Our target is an (Fe-S)-binding protein from the TACK group of archaea.

Target sequence: MRLQILRELSKCSFCGLCEWVCPVLRIEVKRNYGPRGRVNSILFQLREGLWTKAGEEGIFTCLLCGACSTQCPAGVDIENSVRLFRYYLSKKGIP

Starting antibody Fv, with VH and VL each numbered sequentially: VH: EVKLVESGGGLVKPGGSLKLSCTASGITLSNYAMSWVRQIPEKRLEWVASIHLLDYIHYPDSVKGRFTISRDNVRNILYLQMSSLRSEDTALYYCARDYDFDYWGQGTLVTVSS VL: DIVMTQAAFSNPVTLGTSASISCRSTKSLYDPKLGTLLYWYLQKPGQSPQLLIYQGSVRFSGVPDRFSSSGSGTDFTLRISRVEAEDVGVYYCAQDYGKEPTFGGGTKLEIK

Predicted complex (target, then binder):
Amino acid sequence: MRLQILRELSKCSFCGLCEWVCPVLRIEVKRNYGPRGRVNSILFQLREGLWTKAGEEGIFTCLLCGACSTQCPAGVDIENSVRLFRYYLSKKGIP
Amino acid sequence: EVKLVESGGGLVKPGGSLKLSCTASGITLSNYAMSWVRQIPEKRLEWVASIHLLDYIHYPDSVKGRFTISRDNVRNILYLQMSSLRSEDTALYYCARDYDFDYWGQGTLVTVSS
Amino acid sequence: DIVMTQAAFSNPVTLGTSASISCRSTKSLYDPKLGTLLYWYLQKPGQSPQLLIYQGSVRFSGVPDRFSSSGSGTDFTLRISRVEAEDVGVYYCAQDYGKEPTFGGGTKLEIK
């Protein structure tokens, strides 16, 4: 799963066009609670091994609604990438 | 540039213990989940242990309670402590990156025989 | 859990022709959200396994495009077009959809 997630998220240019539609970011105005922050948190973990409490909160507060994925001009499936990353963490014994 | 080198294999009697090491260069082991995979001679590859983020650990039932995976992040070494060894544990033991197994070492041979 | 089954040998092939290696799983490896959680590895003589294919059909970095994988749920085929001498070895399928990753028994590619 790691290679699959990296392949998809590597399309992201961090333009931020996905952030406008995120319902969680509208309530919690912190970058890690938005889709661009989630992409960044996943990539930091998979490339650099960096895993923070803020990153964890952003990943597990995502509603998996898919709104951000519809807005990405590069066609990045952000919602499915968050779903895959949660499954990757959960399946390998991470609560 | 990525290089994984296993060591510590050898001949051991049933019920014995052995500690395997995997020394890494070109990657920082603490940045990745790491796995041990064994190859039973001339046959099947079998996953035997993984250590993940925040040192979460996963084993198959076949080795649970007998094998312990660990790592030293300062020295960049992955370990597999094996105890209560059985003849069916005879295999070539590889360290491999994550669950994709996209990098492998050369393996170290463990032989459990009377 | 999920058992992966391969024949021990492929039909011998002539250099420059195509080869096919089959793999079967006891449960579907397809998930509508996760995709197909199938992998292929090559172990050349005297070497460690190396990743060829992940996500059912995606070639790993540096793998030539003459390698391809196809299949449905439980039946998978690795195809090698224009077989070269360096393709000799044992090919393993594997899955990471079940509780634990599991490997097939390996299929040895033979050249006439």
């Amino acid at each position: 799963m790691r290679l699959q997630i990296l392949r998809e998220l590597s399309k992201c240019s961090f333009c931020g066009l996905c952030e406008w539609v995120c319902p969680v970011l509208r309530i919690e105005v912190k970058r890690n609670y938005g889709p661009r922050g989630r992409v960044n948190s996943i990539l930091f973990q998979l490339r650099e091994g960096l895993w923070t409490k803020a990153g964890e909160e952003g990943i597990f507060t995502c509603l998996l609604c898919g709104a951000c994925s519809t807005q990405c001009p590069a066609g990045v499936d952000i919602e499915n990438s968050v779903r895959l990353f949660r499954y990757y963490l959960s399946k390998k014994g991470i609560p | 540039e990525v290089k994984l080198v296993e060591s510590g294999g050898g001949l051991v009697k049933p019920g014995g213990s052995l500690k395997l090491s995997c020394t890494a260069s070109g990657i920082t082991l603490s940045n990745y989940a790491m796995s041990w995979v064994r190859q039973i001679p001339e046959k099947r590859l079998e996953w035997v242990a993984s250590i993940h983020l925040l040192d979460y650990i996963h084993y198959p039932d076949s080795v649970k309670g007998r094998f312990t995976i660990s790592r030293d992040n300062v020295r960049n070494i992955l370990y597999l402590q094996m105890s209560s060894l059985r003849s069916e544990d005879t295999a070539l033991y590889y360290c491999a990156r994550d669950y994709d197994f996209d990098y492998w070492g050369q393996g170290t041979l463990v032989t459990v025989s009377s | 859990d999920i058992v992966m089954t391969q024949a021990a040998f492929s039909n011998p092939v002539t250099l420059g022709t195509s080869a096919s290696i089959s793999c079967r799983s006891t449960k579907s490896l397809y998930d509508p959200k996760l995709g197909t959680l199938l992998y292929w590895y090559l172990q050349k003589p005297g070497q460690s396994p190396q990743l060829l294919i992940y996500q059912g059909s995606v070639r790993f970095s540096g793998v030539p495009d003459r390698f391809s994988s196809s299949g449905s749920g439980t039946d998978f085929t690795l195809r090698i077009s224009r077989v070269e001498a360096e393709d000799v070895g044992v090919y393993y399928c594997a899955q990471d959809y079940g509780k634990e990753p599991t490997f097939g028994g390996g299929t040895k590619l033979e050249i006439k």

The structures are computed, and whether a change helps or hurts binding is a prediction that no measurement has confirmed.

## Trial 1: VH Y99E

We begin in CDR-H3 with VH Y99E, and predicted affinity is essentially unchanged. VH Tyr99 rests against the target's Lys92. Glutamate keeps that contact and adds a salt bridge, but an exposed charge pair may only repay the cost of shedding water. The starting design remains the current lead.

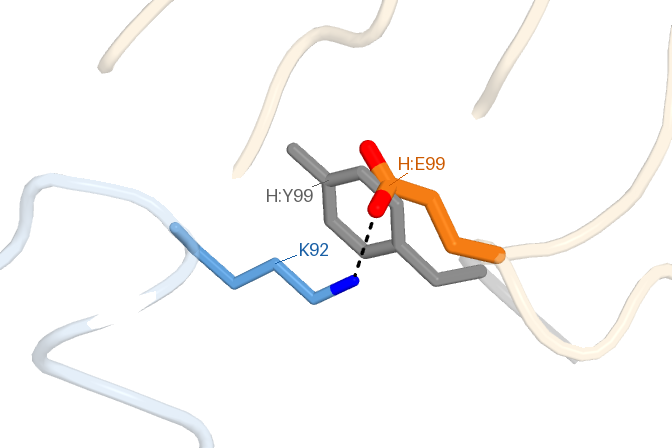
VH Y99E beside target Lys92, with the old side chain gray, the new one orange and the target blue. These views use one predicted model apiece and draw its polar contacts as dashes; the text goes by what most predictions agree on, which may be fewer bonds.

## Trial 2: VH D100Q, VL K33S, VL Q55Y

Together, VH D100Q, VL K33S and VL Q55Y are predicted to impair binding severely. In the current lead, VH Asp100 hydrogen-bonds to the backbone of target Met1 and Leu3, VL Lys33 lies against target Arg83, and VL Gln55 meets target Gln4. The variant has no reliable pose, so we cannot say which contact fails. We keep none of these swaps.

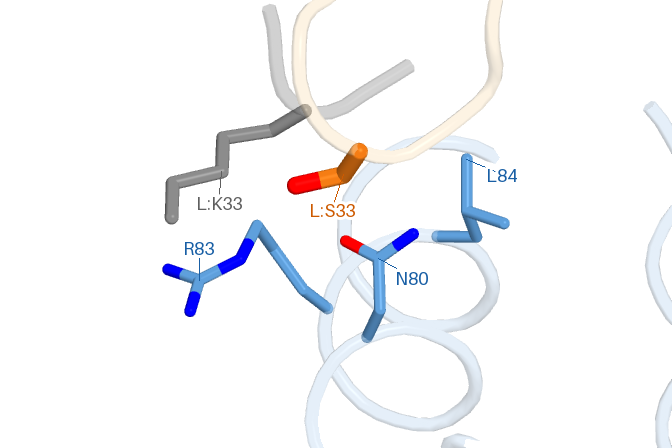
VL K33S overlaid on the earlier pose, near target Asn80, Arg83 and Leu84.

## Trial 3: VH Y99W

Now try VH Y99W. Predicted affinity stays about level. The larger ring trades target Lys92 for Lys91, and VH Leu53 picks up target Tyr88. Extra aromatic surface seems to buy little among these lysines, and the tyrosine stays.

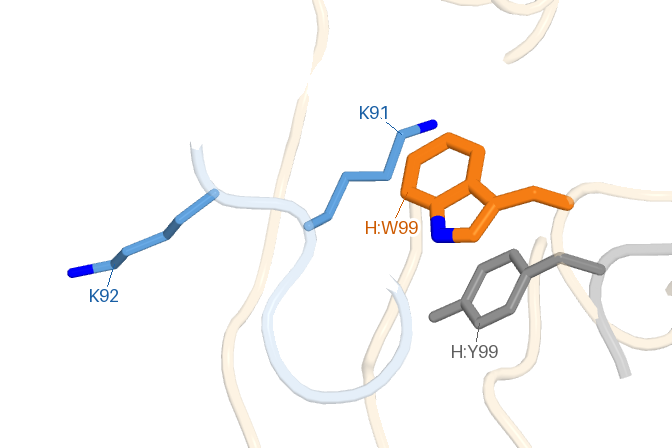
VH Y99W with target Lys91 and Lys92.

## Trial 4: VH Y32F, VH D100E, VL K33R

Next come VH Y32F, VH D100E and VL K33R, a set predicted to improve binding. VH Phe32 still lies against target Arg2, and VL Arg33 keeps the lysine's contacts with target Asn80 and Arg83.

The visible change is at VH Glu100. One carbon longer than aspartate, it hydrogen-bonds to the backbone of target Arg2 as well as Met1 and Leu3, and nestles against all three. VL Leu37 also reaches target Met1. A better grip on the N-terminus is a plausible explanation, although no swap is tested alone. All three enter the current lead.

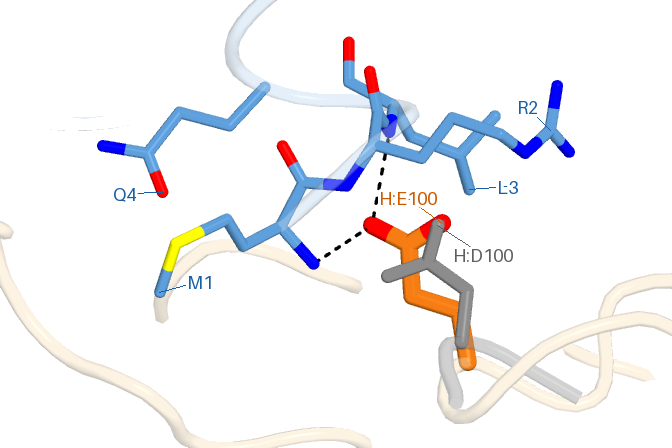
VH D100E with target Met1, Arg2, Leu3 and Gln4.

## Trial 5: VH L54W, VL Y39Q

With VH L54W and VL Y39Q, predicted affinity is far lower. VH Leu54, in CDR-H2, sits against target Trp51, while VL Tyr39 hydrogen-bonds to the backbone of target Met1. Tryptophan may crowd the first site, or glutamine may fall short of the second. Without a dependable pose, both remain guesses, and we drop the pair.

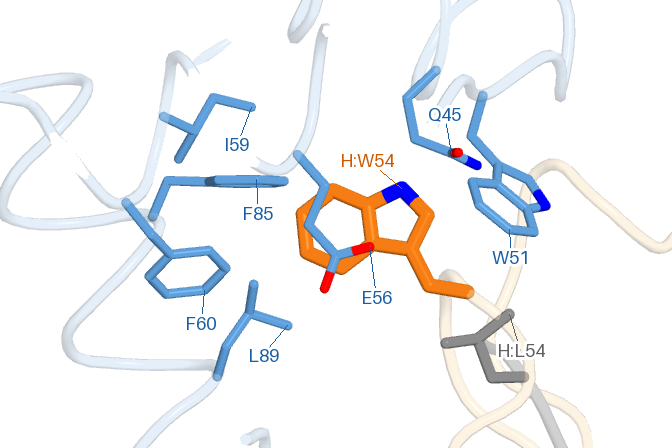
VH L54W among target residues including Gln45, Trp51 and Leu89.

## Trial 6: VH Y56S, VL R33D, VL Y97M

Here we combine VH Y56S, VL R33D and VL Y97M, which are predicted to impair binding greatly. VH Tyr56 covers target Gly93, Ile94 and Pro95, and the backbone of VL Tyr97 bonds to target Tyr87. On paper, VL Asp33 relieves repulsion with target Arg83, but two aromatic rings disappear at the same time. No trustworthy pose emerges to separate these effects, and the current lead stands.

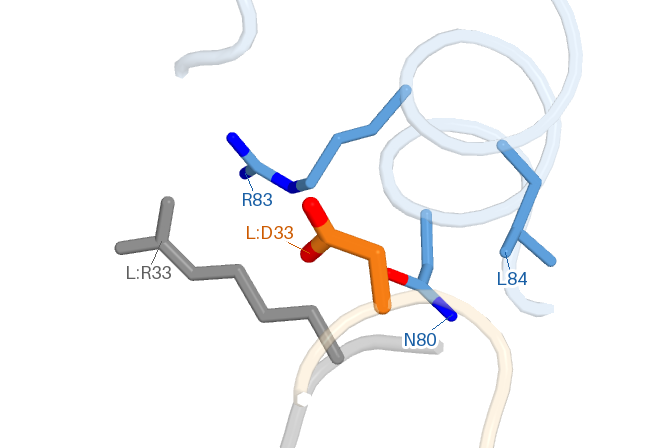
VL R33D placed on the earlier pose, beside target Asn80, Arg83 and Leu84.

## Trial 7: VH H52E, VH Y99S, VL Y97N

What about VH H52E, VH Y99S and VL Y97N? Predicted affinity is much lower. VH His52 touches target Tyr88, Lys92 and Ile94, VH Tyr99 shares Lys92, and VL Tyr97 meets target Tyr87. Replacing all three rings with polar groups may strip away too much packing, though the complex is too uncertain to show it. We discard the set.

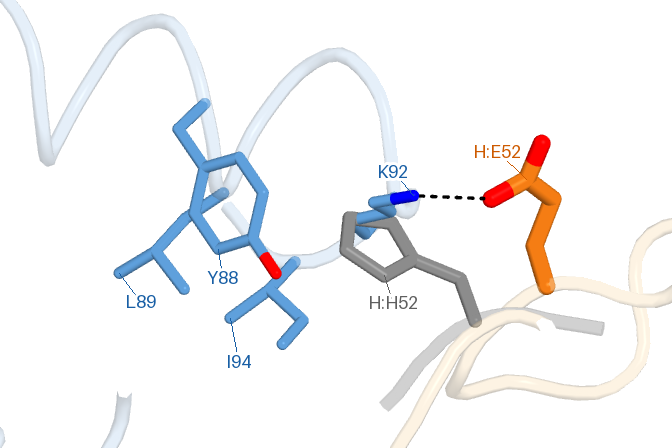
VH H52E with target Tyr88, Leu89, Lys92 and Ile94.

## Trial 8: VL Y54N, VL V58L

The pair VL Y54N and VL V58L is predicted to impair binding sharply. VL Tyr54, a framework residue, leans on Leu3 and Arg7 in the target's first helix, and VL Val58 also meets Arg7. Asparagine would cover less surface, and leucine might fit awkwardly. The model settles on no pose, so the cause stays open and both originals remain.

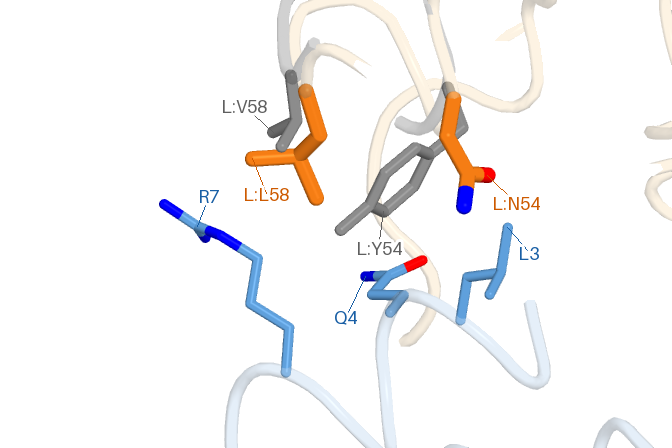
VL Y54N and V58L superimposed on the earlier pose, with target Leu3, Gln4 and Arg7.

## Trial 9: VH H52Q

Take VH H52Q on its own, and predicted affinity is lower. Glutamine gains a hydrogen bond to the backbone of target Tyr88 and touches Leu89, but gives up the histidine's packing against target Tyr88, Lys92 and Ile94. VH Asp98 also loses its packing with target Arg2. In this setting, the new bond apparently cannot cover those losses, so histidine stays.

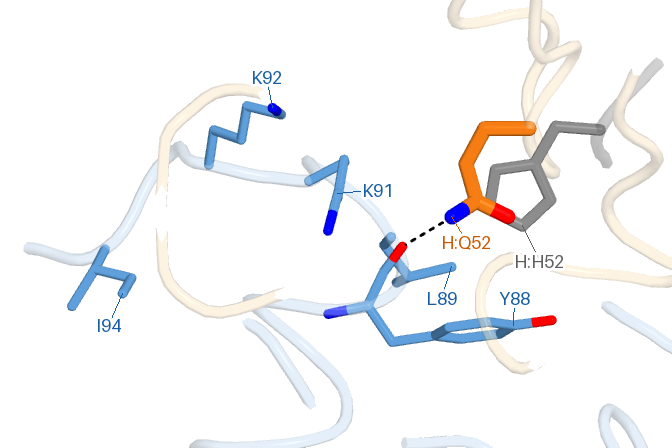
VH H52Q with target Tyr88, Leu89, Lys91, Lys92 and Ile94.

## Trial 10: VL Y97S

In CDR-L3, VL Y97S is predicted to impair binding. The backbone hydrogen bond to target Tyr87 disappears, and serine finds no lasting partner. Why should a side chain matter to a backbone bond? Perhaps the ring holds the loop in place. VL Arg33 gains a salt bridge with target Glu79, but VH loses contacts with target Gln45, Glu48 and Ile94. We retain the tyrosine.

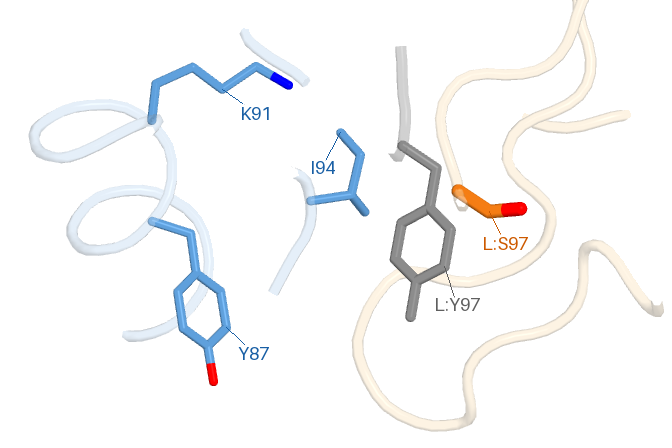
VL Y97S with target Tyr87, Lys91 and Ile94.

## Trial 11: VL L34R

Moving to CDR-L1, VL L34R leaves predicted affinity about where it was. The leucine lies against target Leu84 and Tyr87, with its backbone bonded to Gln4. Arginine turns to target Met1 instead and comes near the like charge of Lys91, while VL Arg33 takes over the Gln4 bond. Gains and losses seem to cancel, and the current lead is unchanged.

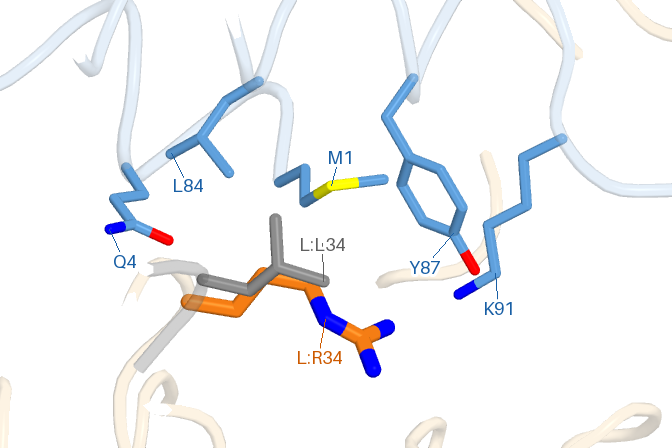
VL L34R with target Met1, Gln4, Leu84, Tyr87 and Lys91.

## Trial 12: VH E100D, VL Y97D

Predicted affinity is lower when we make VH E100D and VL Y97D together. VH Asp100 loses the backbone bond to target Arg2, VL Asp97 lets go of target Tyr87, and the pose shifts. Since replacing VL Tyr97 alone was already unfavorable, we cannot pin this on the shorter acid in VH. Neither swap is kept.

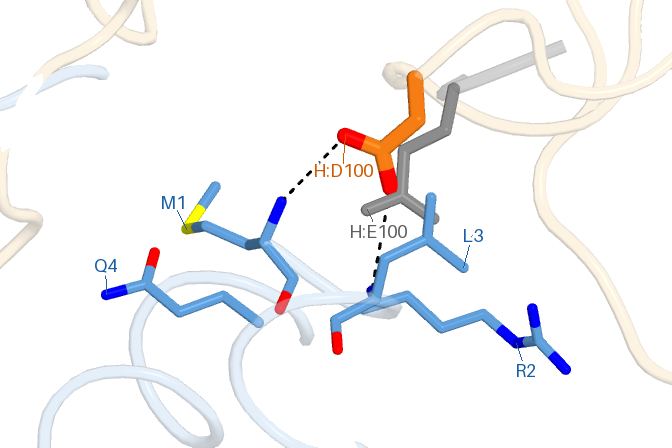
VH E100D with target Met1, Arg2, Leu3 and Gln4.

## Trial 13: VH Y99D

The single swap VH Y99D is predicted to improve binding. Where tyrosine rested on target Lys92, aspartate forms a salt bridge with Lys91 and a hydrogen bond to the backbone of Met1. Nearby, the backbones of VH Asn31 and Ala33 gain bonds to target Gln45 and Tyr88, although VH His52 loses some packing.

Remember that glutamate here, in the starting design, made a salt bridge to no benefit. So charge alone is probably not the explanation, and the shorter acid may be better placed to link two parts of the target. This becomes the current lead.

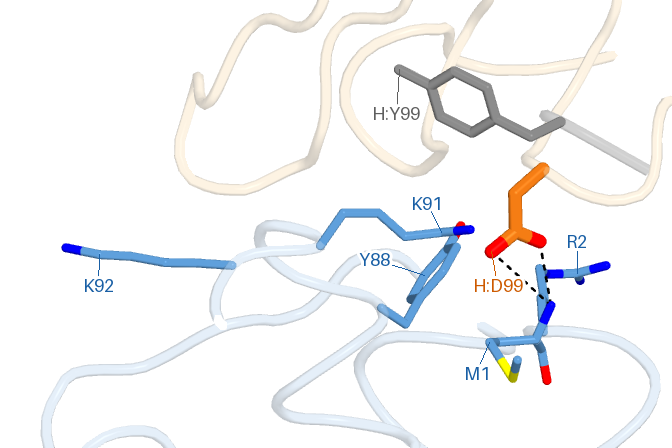
VH Y99D with target Met1, Arg2, Tyr88, Lys91 and Lys92.

## Trial 14: VH L54Y

For VH L54Y, predicted affinity is lower. In the current lead, VH Leu54 sits against target Leu89, and their backbones share a hydrogen bond. Tyrosine keeps the packing and bonds to target Trp51 and Glu56, but the backbone pairing goes, as does VH Ala33's hold on target Tyr88. A bulky ring may displace the loop, which would also fit the earlier tryptophan variant. Leucine stays.

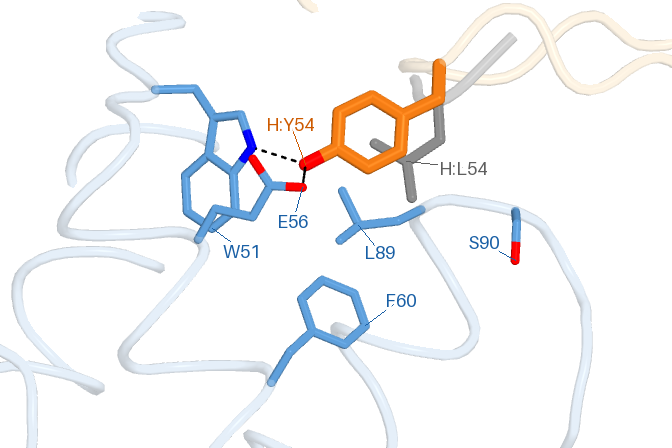
VH L54Y with target Trp51, Glu56, Phe60, Leu89 and Ser90.

## Trial 15: VL D31I

VL D31I is predicted to impair binding drastically. VL Asp31 only grazes target Pro95, and the variant yields no credible pose, so the contacts do not explain this. The aspartate might help shape CDR-L1, and we leave it in place.

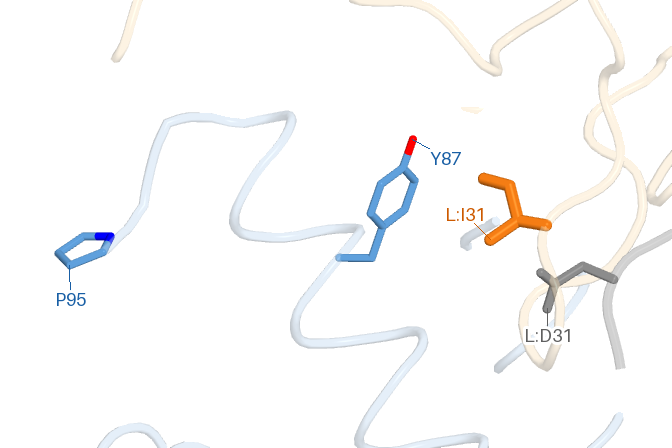
VL D31I near target Tyr87 and Pro95.

## Trial 16: VH H52Q, VL L34R

Now pair VH H52Q with VL L34R, and predicted affinity is higher. By this stage VH His52 already bonds to the backbone of target Tyr88 and touches Ser90 and Lys91, and glutamine preserves all of that. VL Arg34, like the leucine, meets target Met1 and Pro95. The backbone bond to target Gln4 passes to VL Arg33, and VH Ala33 loses its bond to target Tyr88.

These contacts do not obviously explain the gain. Neither swap helped alone before VH Asp99 arrived, so either the pairing or the altered surroundings may matter. We keep both.

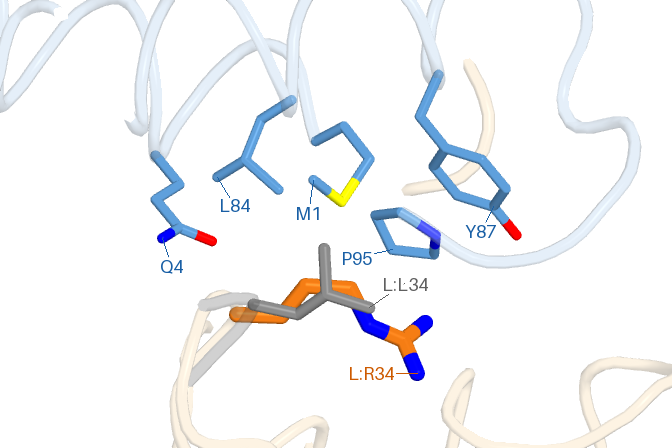
VL L34R with target Met1, Gln4, Leu84, Tyr87 and Pro95.

## What this target wants

That design is the best overall. It carries VH Y32F, H52Q, Y99D and D100E with VL K33R and L34R. Its modelled interface is confident, and its predicted affinity is far higher than at the start.

Final sequence: VH: EVKLVESGGGLVKPGGSLKLSCTASGITLSNFAMSWVRQIPEKRLEWVASIQLLDYIHYPDSVKGRFTISRDNVRNILYLQMSSLRSEDTALYYCARDDEFDYWGQGTLVTVSS VL: DIVMTQAAFSNPVTLGTSASISCRSTKSLYDPRRGTLLYWYLQKPGQSPQLLIYQGSVRFSGVPDRFSSSGSGTDFTLRISRVEAEDVGVYYCAQDYGKEPTFGGGTKLEIK

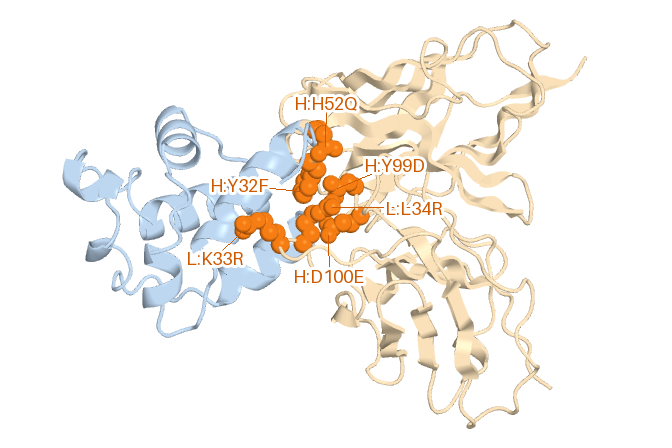
The final complex, with the target pale blue, the binder pale orange and the changed side chains as orange spheres.

The predictions favor an acidic CDR-H3 that joins the target's N-terminus to its Tyr88–Lys91 stretch. VH Asp99 has the clearest support, bridging target Met1 and Lys91. Beside it, VH Glu100 holds the backbone of the target's first three residues, and VH Asp98 bonds to target Tyr88.

Around that core, they favor leucine at VH 54 against target Leu89, and a neutral hydrogen-bond donor at VH 52. Glutamine there and arginine at VL 34 are supported only together, alongside VH Asp99. Likewise, VH Phe32 and VL Arg33 are supported only as a set with VH Glu100. Hydrophobic cover for target Leu3, from VL Tyr54 and Phe60, persists in the final model.

They argue against large rings at VH 54, small polar replacements for VL Tyr97, and isoleucine at VL 31, even though those two VL positions make little direct contact in the end. And an added salt bridge or hydrogen bond is no guarantee: here it tends to be favored when the surrounding backbone contacts survive or grow.